User: Here are the target, phosphopantetheine adenylyltransferase from Candidatus Methanomethylicaceae, and a 64-residue minibinder.

Target: MVFMPKARVAAVGGTFDNLHRGHEALLRSAFEVADRVIVGITSDEFARSQGKEGIQVMNQRIGQVKAFLIVNRLFERASIVVLEDPFGPLLSDPAIEVLVVSEGTLIRAEEANAIRLAKGMPALKIHVVPHVKSADGKPISSSRIRNGEIDAKGNLLGSS

Starting design: MKEVTKQQIEMVQSIEDPSARKKAIEKKKKVVKRAIRRLEKEGKKENIALIATLKEMLRELFKL

The predicted pose of the binder on its target:
């Protein structure tokens, strides 16, 4: 039997456009591994600079994350911050112990660790969350929701 | 050589299995190169010293 005590602070970040089961899994995992969680949400400008088009405006995306956290009694353990760059507080806050990522963002977490170590900060423990699949076995993604392929729960939508 | 560079070099060299050690060195080279590129793309003046530290680390990794 393995007992793993919680970290004090974890970070998780994303655009959280069209909040879906994949985002919810990422958020839940962060709160499972740490007492407090910093939730980074990309600004509209930063998201656009990364090639994201047609996404919900930032206040809507923040509102969806807040609603999820409140309903799940996690909001009191959360600090929401706006991201204007890929790293946010990861390069400045040595209290962060764990970075929670999806399979597709692991390399960015390793980049953050290289930079943290060069600054004399402790390396982050990286916690990888498996992608949540839609009914067709493919990862749930915001772009598929925007395109009308699936809903936020991963159910396939009919052509129209 | 900065202390953080020494620590990172010692960490990879402490890996006993030669195959695992070589893989760890190559992975660290890749990650450091990517971090340098990302910081250079941002172009912020406050990152100049940080980039120099990462470049030192990369140079030392290449000697292994």
């Amino acid at each position: 039997m393995v007992f793993m005590p919680k970290a004090r602070v974890a970070a998780v970040g994303g655009t959280f456009d069209n909040l879906h089961r994949g985002h919810e899994a990422l958020l839940r995992s962060a709160f499972e591994v740490a007492d407090r969680v910093i939730v980074g949400i990309t600004s509209d400008e930063f998201a656009r600079s990364q090639g994201k088009e047609g996404i919900q405006v930032m206040n809507q995306r923040i509102g969806q994350v807040k609603a999820f956290l409140i309903v799940n009694r996690l909001f009191e353990r959360a600090s929401i911050v706006v991201l204007e760059d890929p790293f946010g507080p990861l390069l400045s806050d040595p209290a962060i112990e764990v970075l929670v990522v999806s399979e597709g963002t692991l390399i960015r977490a390793e980049e953050a660790n290289a930079i943290r170590l060069a600054k004399g900060m402790p390396a982050l423990k990286i916690h990888v969350v498996p992608h949540v699949k839609s009914a067709d076995g493919k990862p749930i993604s915001s772009s598929r929701i925007r395109n009308g392929e699936i809903d936020a729960k991963g159910n396939l939508l009919g052509s129209s | 050589m900065k202390e953080v560079t020494k620590q990172q070099i010692e960490m990879v060299q402490s890996i006993e299995d030669p195959s695992a050690r070589k893989k760890a060195i190559e992975k660290k080279k890749k990650v450091v190169k990517r971090a340098i590129r990302r910081l250079e793309k941002e172009g912020k003046k406050e990152n100049i010293a940080l980039i120099a530290t990462l470049k030192e680390m990369l140079r030392e990794l290449f000697k292994l």

How does the starting design sit on the target?

Expert: Its second helix lies along a target helix. Binder K27 and R34 form salt bridges with target E110 and E111, respectively, while binder A35 and L39 rest against target I115. Binder R38 reaches the target loop at P86 and F87. From the binder's other helices, V4, L50, T53 and L54 gather around target A118. This design is the running best until a mutant beats it. All structures and binding effects here come from computed predictions, not laboratory measurements.

User: Is the V31R, A35R mutant predicted to strengthen or weaken binding?

Expert: Predicted to weaken it greatly. Binder V31 originally lies against target E110, and binder A35 against target I115. The mutant has no reliable placement. Arginine could complement the nearby glutamates, but these long side chains probably lack room.

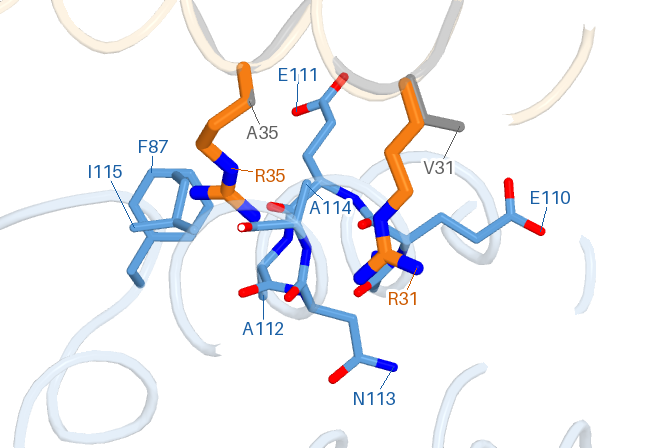
V31R and A35R overlaid on the earlier pose, with old side chains gray, new ones orange, and target residues, including E110, E111 and I115, blue. Here and below, any dashes link polar atoms that lie close in one sampled model; the discussion ignores those that don't recur across predictions.

User: Is predicted binding better after Q8R, or not?

Expert: Not better; about the same. In the binder's first helix, Q8 only grazes target L117. Arginine lies against target L117 and A118 and hydrogen-bonds to their backbone. Those added contacts bring no clear benefit, for no evident reason, so the substitution is not kept.

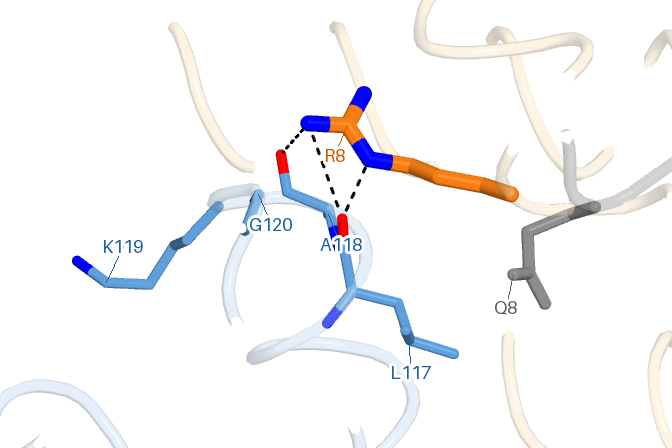
Q8R beside target L117, A118, K119 and G120.

User: Assuming the K27Q, A35V mutant were built, would it beat the running best at binding?

Expert: Probably not; it is predicted to fall short. Glutamine removes the charge that binder K27 pairs with target E110, and valine adds branching beside target I115. Either could be responsible, and the new contacts are uncertain.

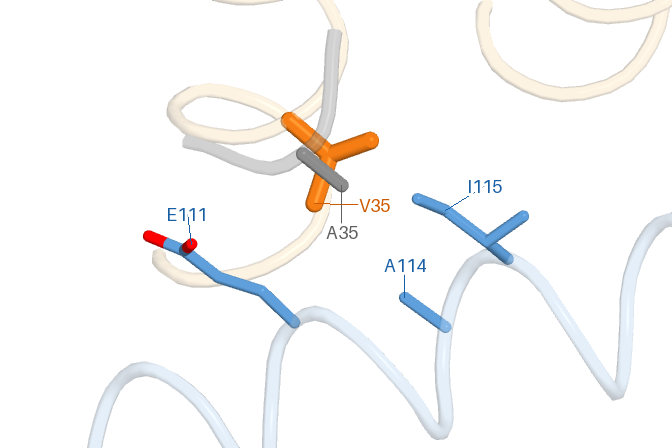
A35V near target E111, A114 and I115.

User: Is L39D predicted to strengthen or weaken binding?

Expert: To weaken it sharply. Binder L39, in the second helix, makes a hydrophobic contact with target I115, and with aspartate no dependable arrangement emerges. A short, charged side chain likely pays heavily for leaving water to face that nonpolar surface.

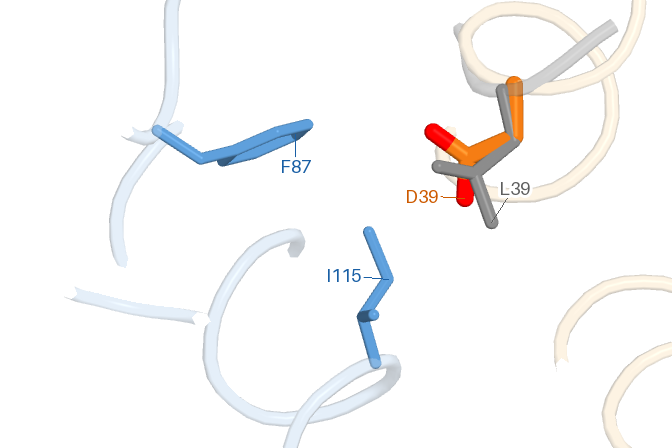
L39D overlaid on the earlier pose, with target F87 and I115.

User: Is binding expected to be better after V4I with A35N?

Expert: No, it is expected to be much worse. Binder V4 touches target A118, and binder A35 touches target I115. The mutant's fit is unresolved. Both substitutions add bulk, and asparagine brings a polar amide to a greasy contact, but their effects cannot be separated.

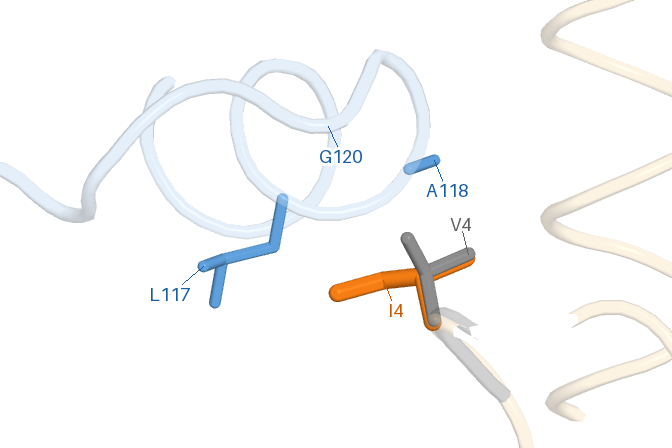
V4I superimposed on the earlier pose, near target L117, A118 and G120.

User: If built, would V31I with R34K outdo the running best?

Expert: Probably not; modelled binding is weaker. Binder V31 meets target E110, while binder R34 lies across target I107 and pairs with E111. Where the replacements settle is unclear. Lysine keeps the charge but lacks arginine's broad hydrogen-bonding group, and isoleucine needs more space, so either conservative change might disturb the fit.

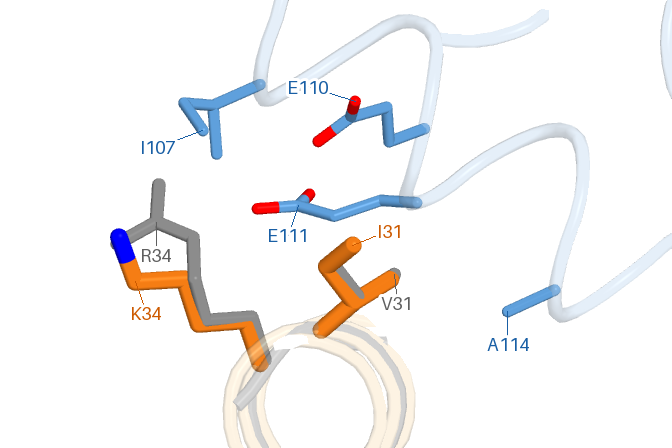
V31I and R34K with target I107, E110, E111 and A114.

User: Does L39A strengthen or weaken predicted binding?

Expert: It weakens predicted binding greatly, leaving no trustworthy docking. Alanine is nonpolar and suits a helix, but probably cannot reach target I115 as leucine does. That suggests the trouble with L39D goes beyond charge.

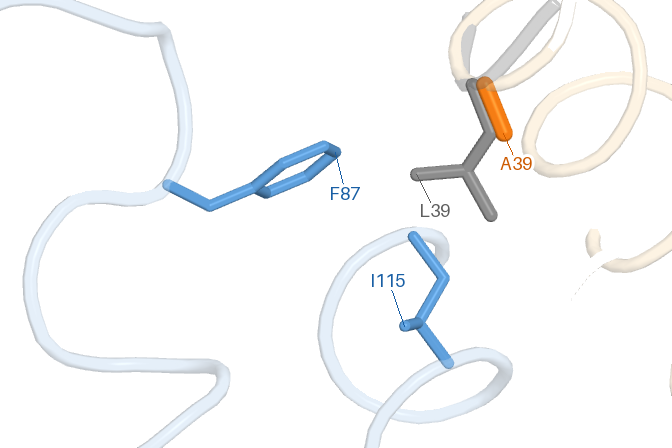
L39A laid over the earlier pose, beside target F87 and I115.

User: Is binding better after V4F with Q13N, or not?

Expert: Not better; it is computed to be worse. Both sit in the binder's first helix, where V4 touches target A118 and Q13 has no lasting target contact. Crowding by the phenylalanine ring is plausible, though asparagine could also destabilize the helix. The mutant's placement is too uncertain to tell.

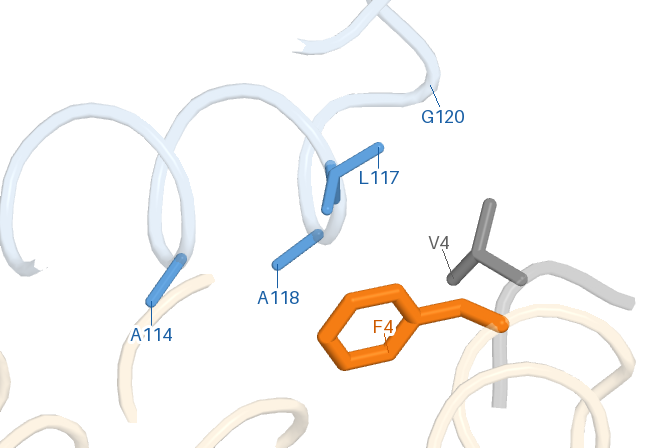
V4F near target A114, L117 and A118.

User: Would an L39N mutant beat the running best?

Expert: Probably not; it is expected to bind less well. Leucine's contact with target I115 gives way to an ill-defined interface. The loss is smaller than with aspartate or alanine, perhaps because asparagine retains some bulk without a charge.

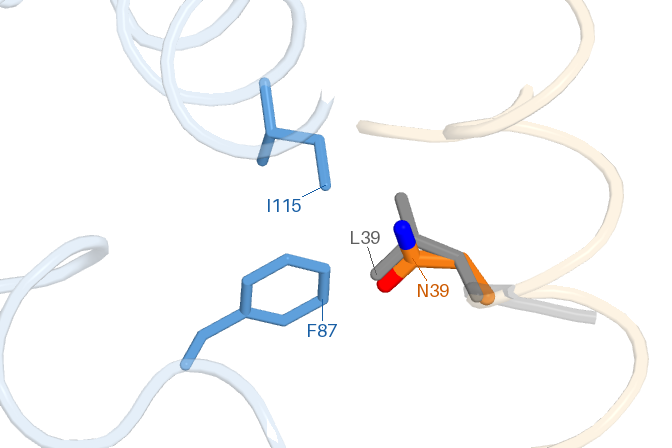
L39N on the earlier pose, alongside target F87 and I115.

User: Is L50F with L54K predicted to strengthen or weaken binding?

Expert: To weaken it substantially. Both leucines, in the binder's third helix, touch target A118, and binder L50 also meets target I115 and K119. The mutant cannot be placed with confidence. A rigid ring may fit poorly here, or lysine's charge may disrupt the hydrophobic face.

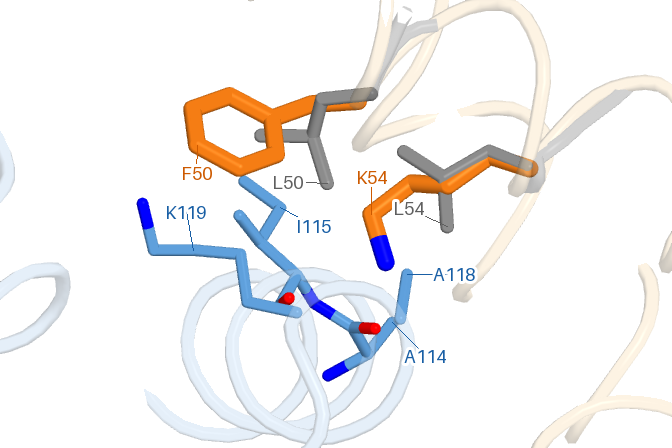
L50F and L54K overlaid on the earlier pose, with target A114, I115, A118 and K119.

User: Is predicted binding better after L39G with K44I?

Expert: No, far worse. Glycine removes the side chain that meets target I115 and can loosen a helix, whereas binder K44, in a loop, only brushes target D85. No clear bound arrangement results. The other substitutions at binder position 39 make glycine the likelier cause, though this pair does not isolate it.

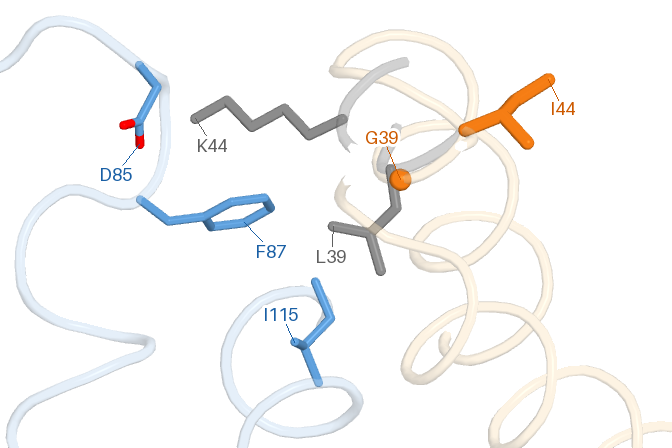
L39G and K44I set on the earlier pose, near target D85, F87 and I115.

User: Assuming A35V with L50F were built, would it beat the running best?

Expert: Probably not; it is predicted to fall far short. Binder A35 and L50 both border target I115, and enlarging them may crowd it, although the new geometry is unreliable. Each substitution also appears in another weaker mutant, but never alone. The starting design remains the running best.

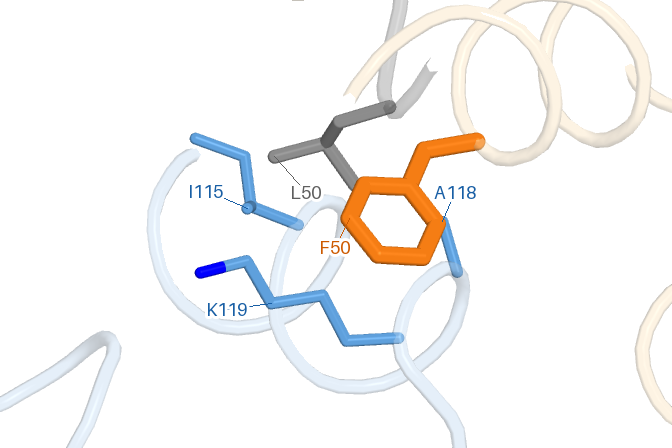
L50F beside target I115, A118 and K119.

User: Is R38F predicted to strengthen or weaken binding?

Expert: Predicted to strengthen it greatly. In the binder's second helix, R38 touches target P86 and F87 and forms a salt bridge with target E111, but sits near the positive target R108. Phenylalanine keeps the loop contacts and adds target I115, shedding both the salt bridge and the like-charge encounter. This largely hydrophobic spot apparently suits an aromatic ring better than a charge.

Elsewhere, binder L54 gains contact with target A114, binder L50 loses target I115, and binder E42 no longer lies close to the similarly negative target D85. This mutant becomes the running best, so F38 carries forward.

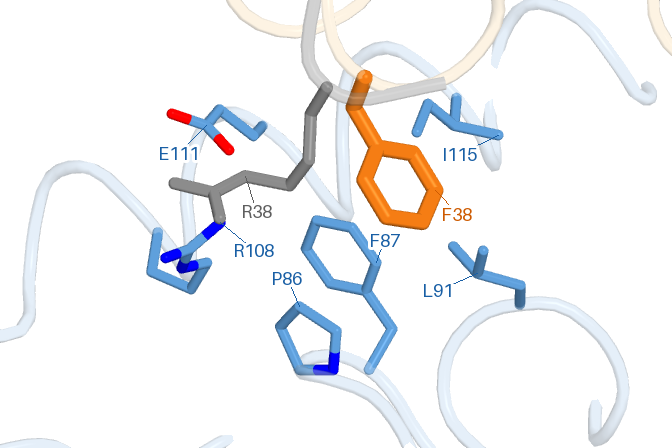
R38F among target P86, F87, R108, E111 and I115.

User: On that background, is binding better after R34V, or not?

Expert: Not better; the prediction is much worse. Binder R34 lies along target I107 and pairs with target E111, despite also being near target R108. Valine leaves the docking uncertain. Arginine's reach and salt bridge seem to outweigh the repulsion here, so R34 stays.

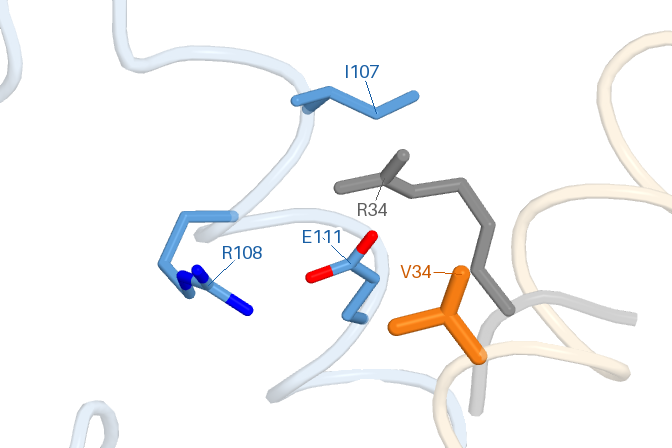
R34V with target I107, R108 and E111.

User: Would V4F with V31S, if made, bind better than the running best?

Expert: Probably not; its computed binding is far weaker. Binder V4 now touches target L117, and binder V31 still meets target E110. The mutant has no settled position. The ring may crowd the edge of the site, or small, polar serine may leave a gap.

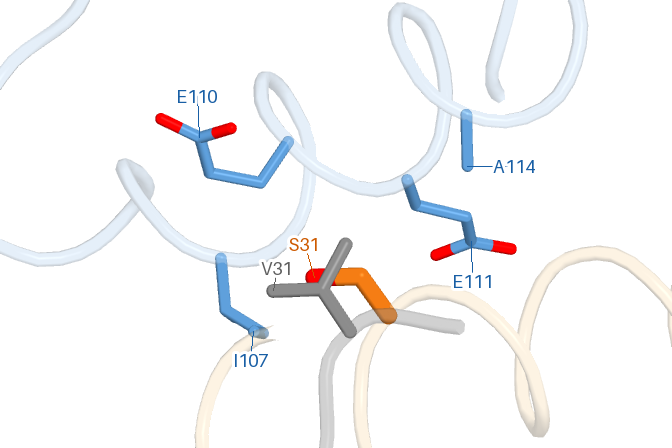
V31S near target I107, E110, E111 and A114.

User: Is K27R with K30L predicted to strengthen or weaken binding?

Expert: Predicted to strengthen it. In the binder's second helix, R27 preserves lysine's salt bridge with target E110. Binder K30 has no consistent target contact, but leucine there rests against target I107. That added hydrophobic contact is a plausible explanation, though arginine may contribute too. Both substitutions join F38 in the running best.

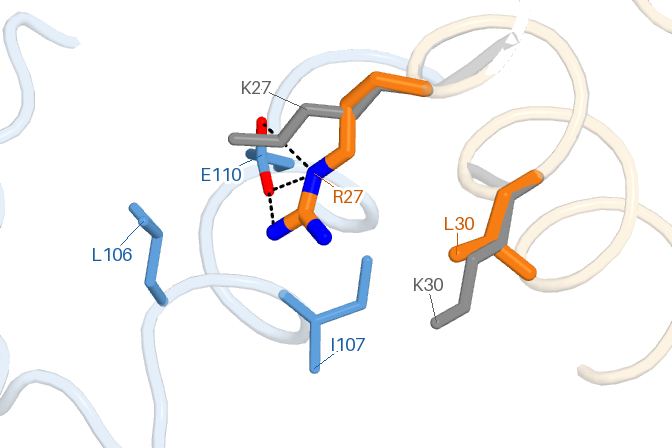
K27R and K30L beside target L106, I107 and E110.

User: Is modelled binding better after V31H with R34Y?

Expert: No, much worse. Histidine puts a ring where binder V31 fits against target E110, and tyrosine cannot reproduce binder R34's salt bridge with target E111. Crowding, lost charge pairing or both could explain it, but no credible complex shows which. Neither substitution is kept.

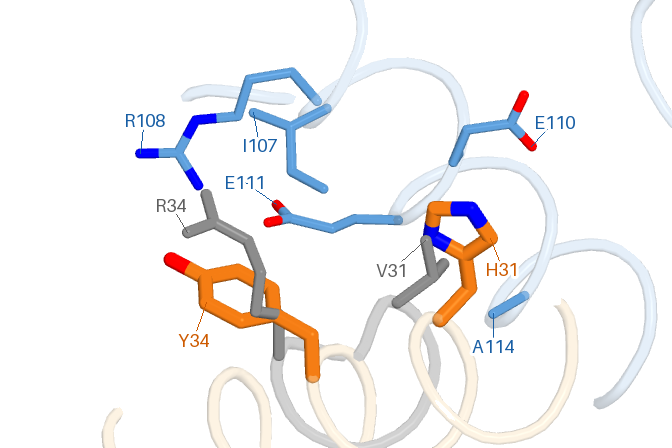
V31H and R34Y with target I107, R108, E110 and E111.

User: Which design comes out best overall?

Expert: The one carrying K27R, K30L and R38F. It is predicted to bind far better than the starting design, with a confidently modelled interface.

Final design: MKEVTKQQIEMVQSIEDPSARKKAIERKKLVVKRAIRFLEKEGKKENIALIATLKEMLRELFKL

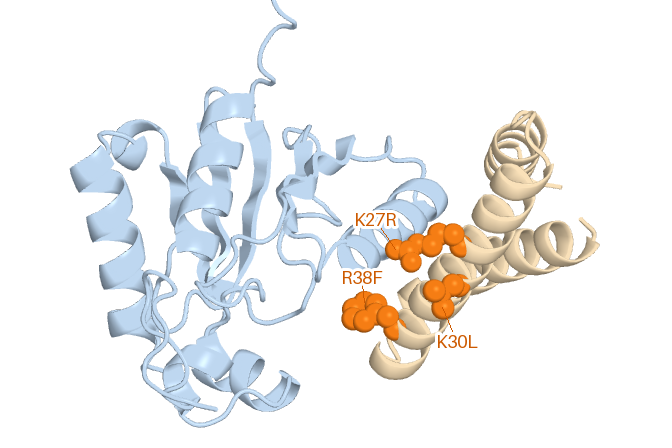
The whole final complex, with the target pale blue, the binder pale orange, and the K27R, K30L and R38F side chains as orange spheres.

User: What does this target want from a binder?

Expert: The predictions favor a helix that covers the target's hydrophobic patches while pairing with its glutamates. On the binder, that means phenylalanine at 38 against target P86, F87 and I115, and leucine at 39 against target I115. Long, positive side chains at binder 27 and 34 complement target E110 and E111, and leucine at binder 30 appears useful against target I107. Binder V4, L50, T53 and L54 complete the interface around target L117 and A118.

The predictions argue most directly against shrinking binder L39, making it polar, or trading binder R34 for valine. From paired substitutions only, they also favor keeping binder V4, V31 and A35 compact and nonpolar, and retaining the leucines at binder 50 and 54. Charge needs judging by position: near the same target glutamate, the predictions prefer arginine at binder 34 but an uncharged ring at 38.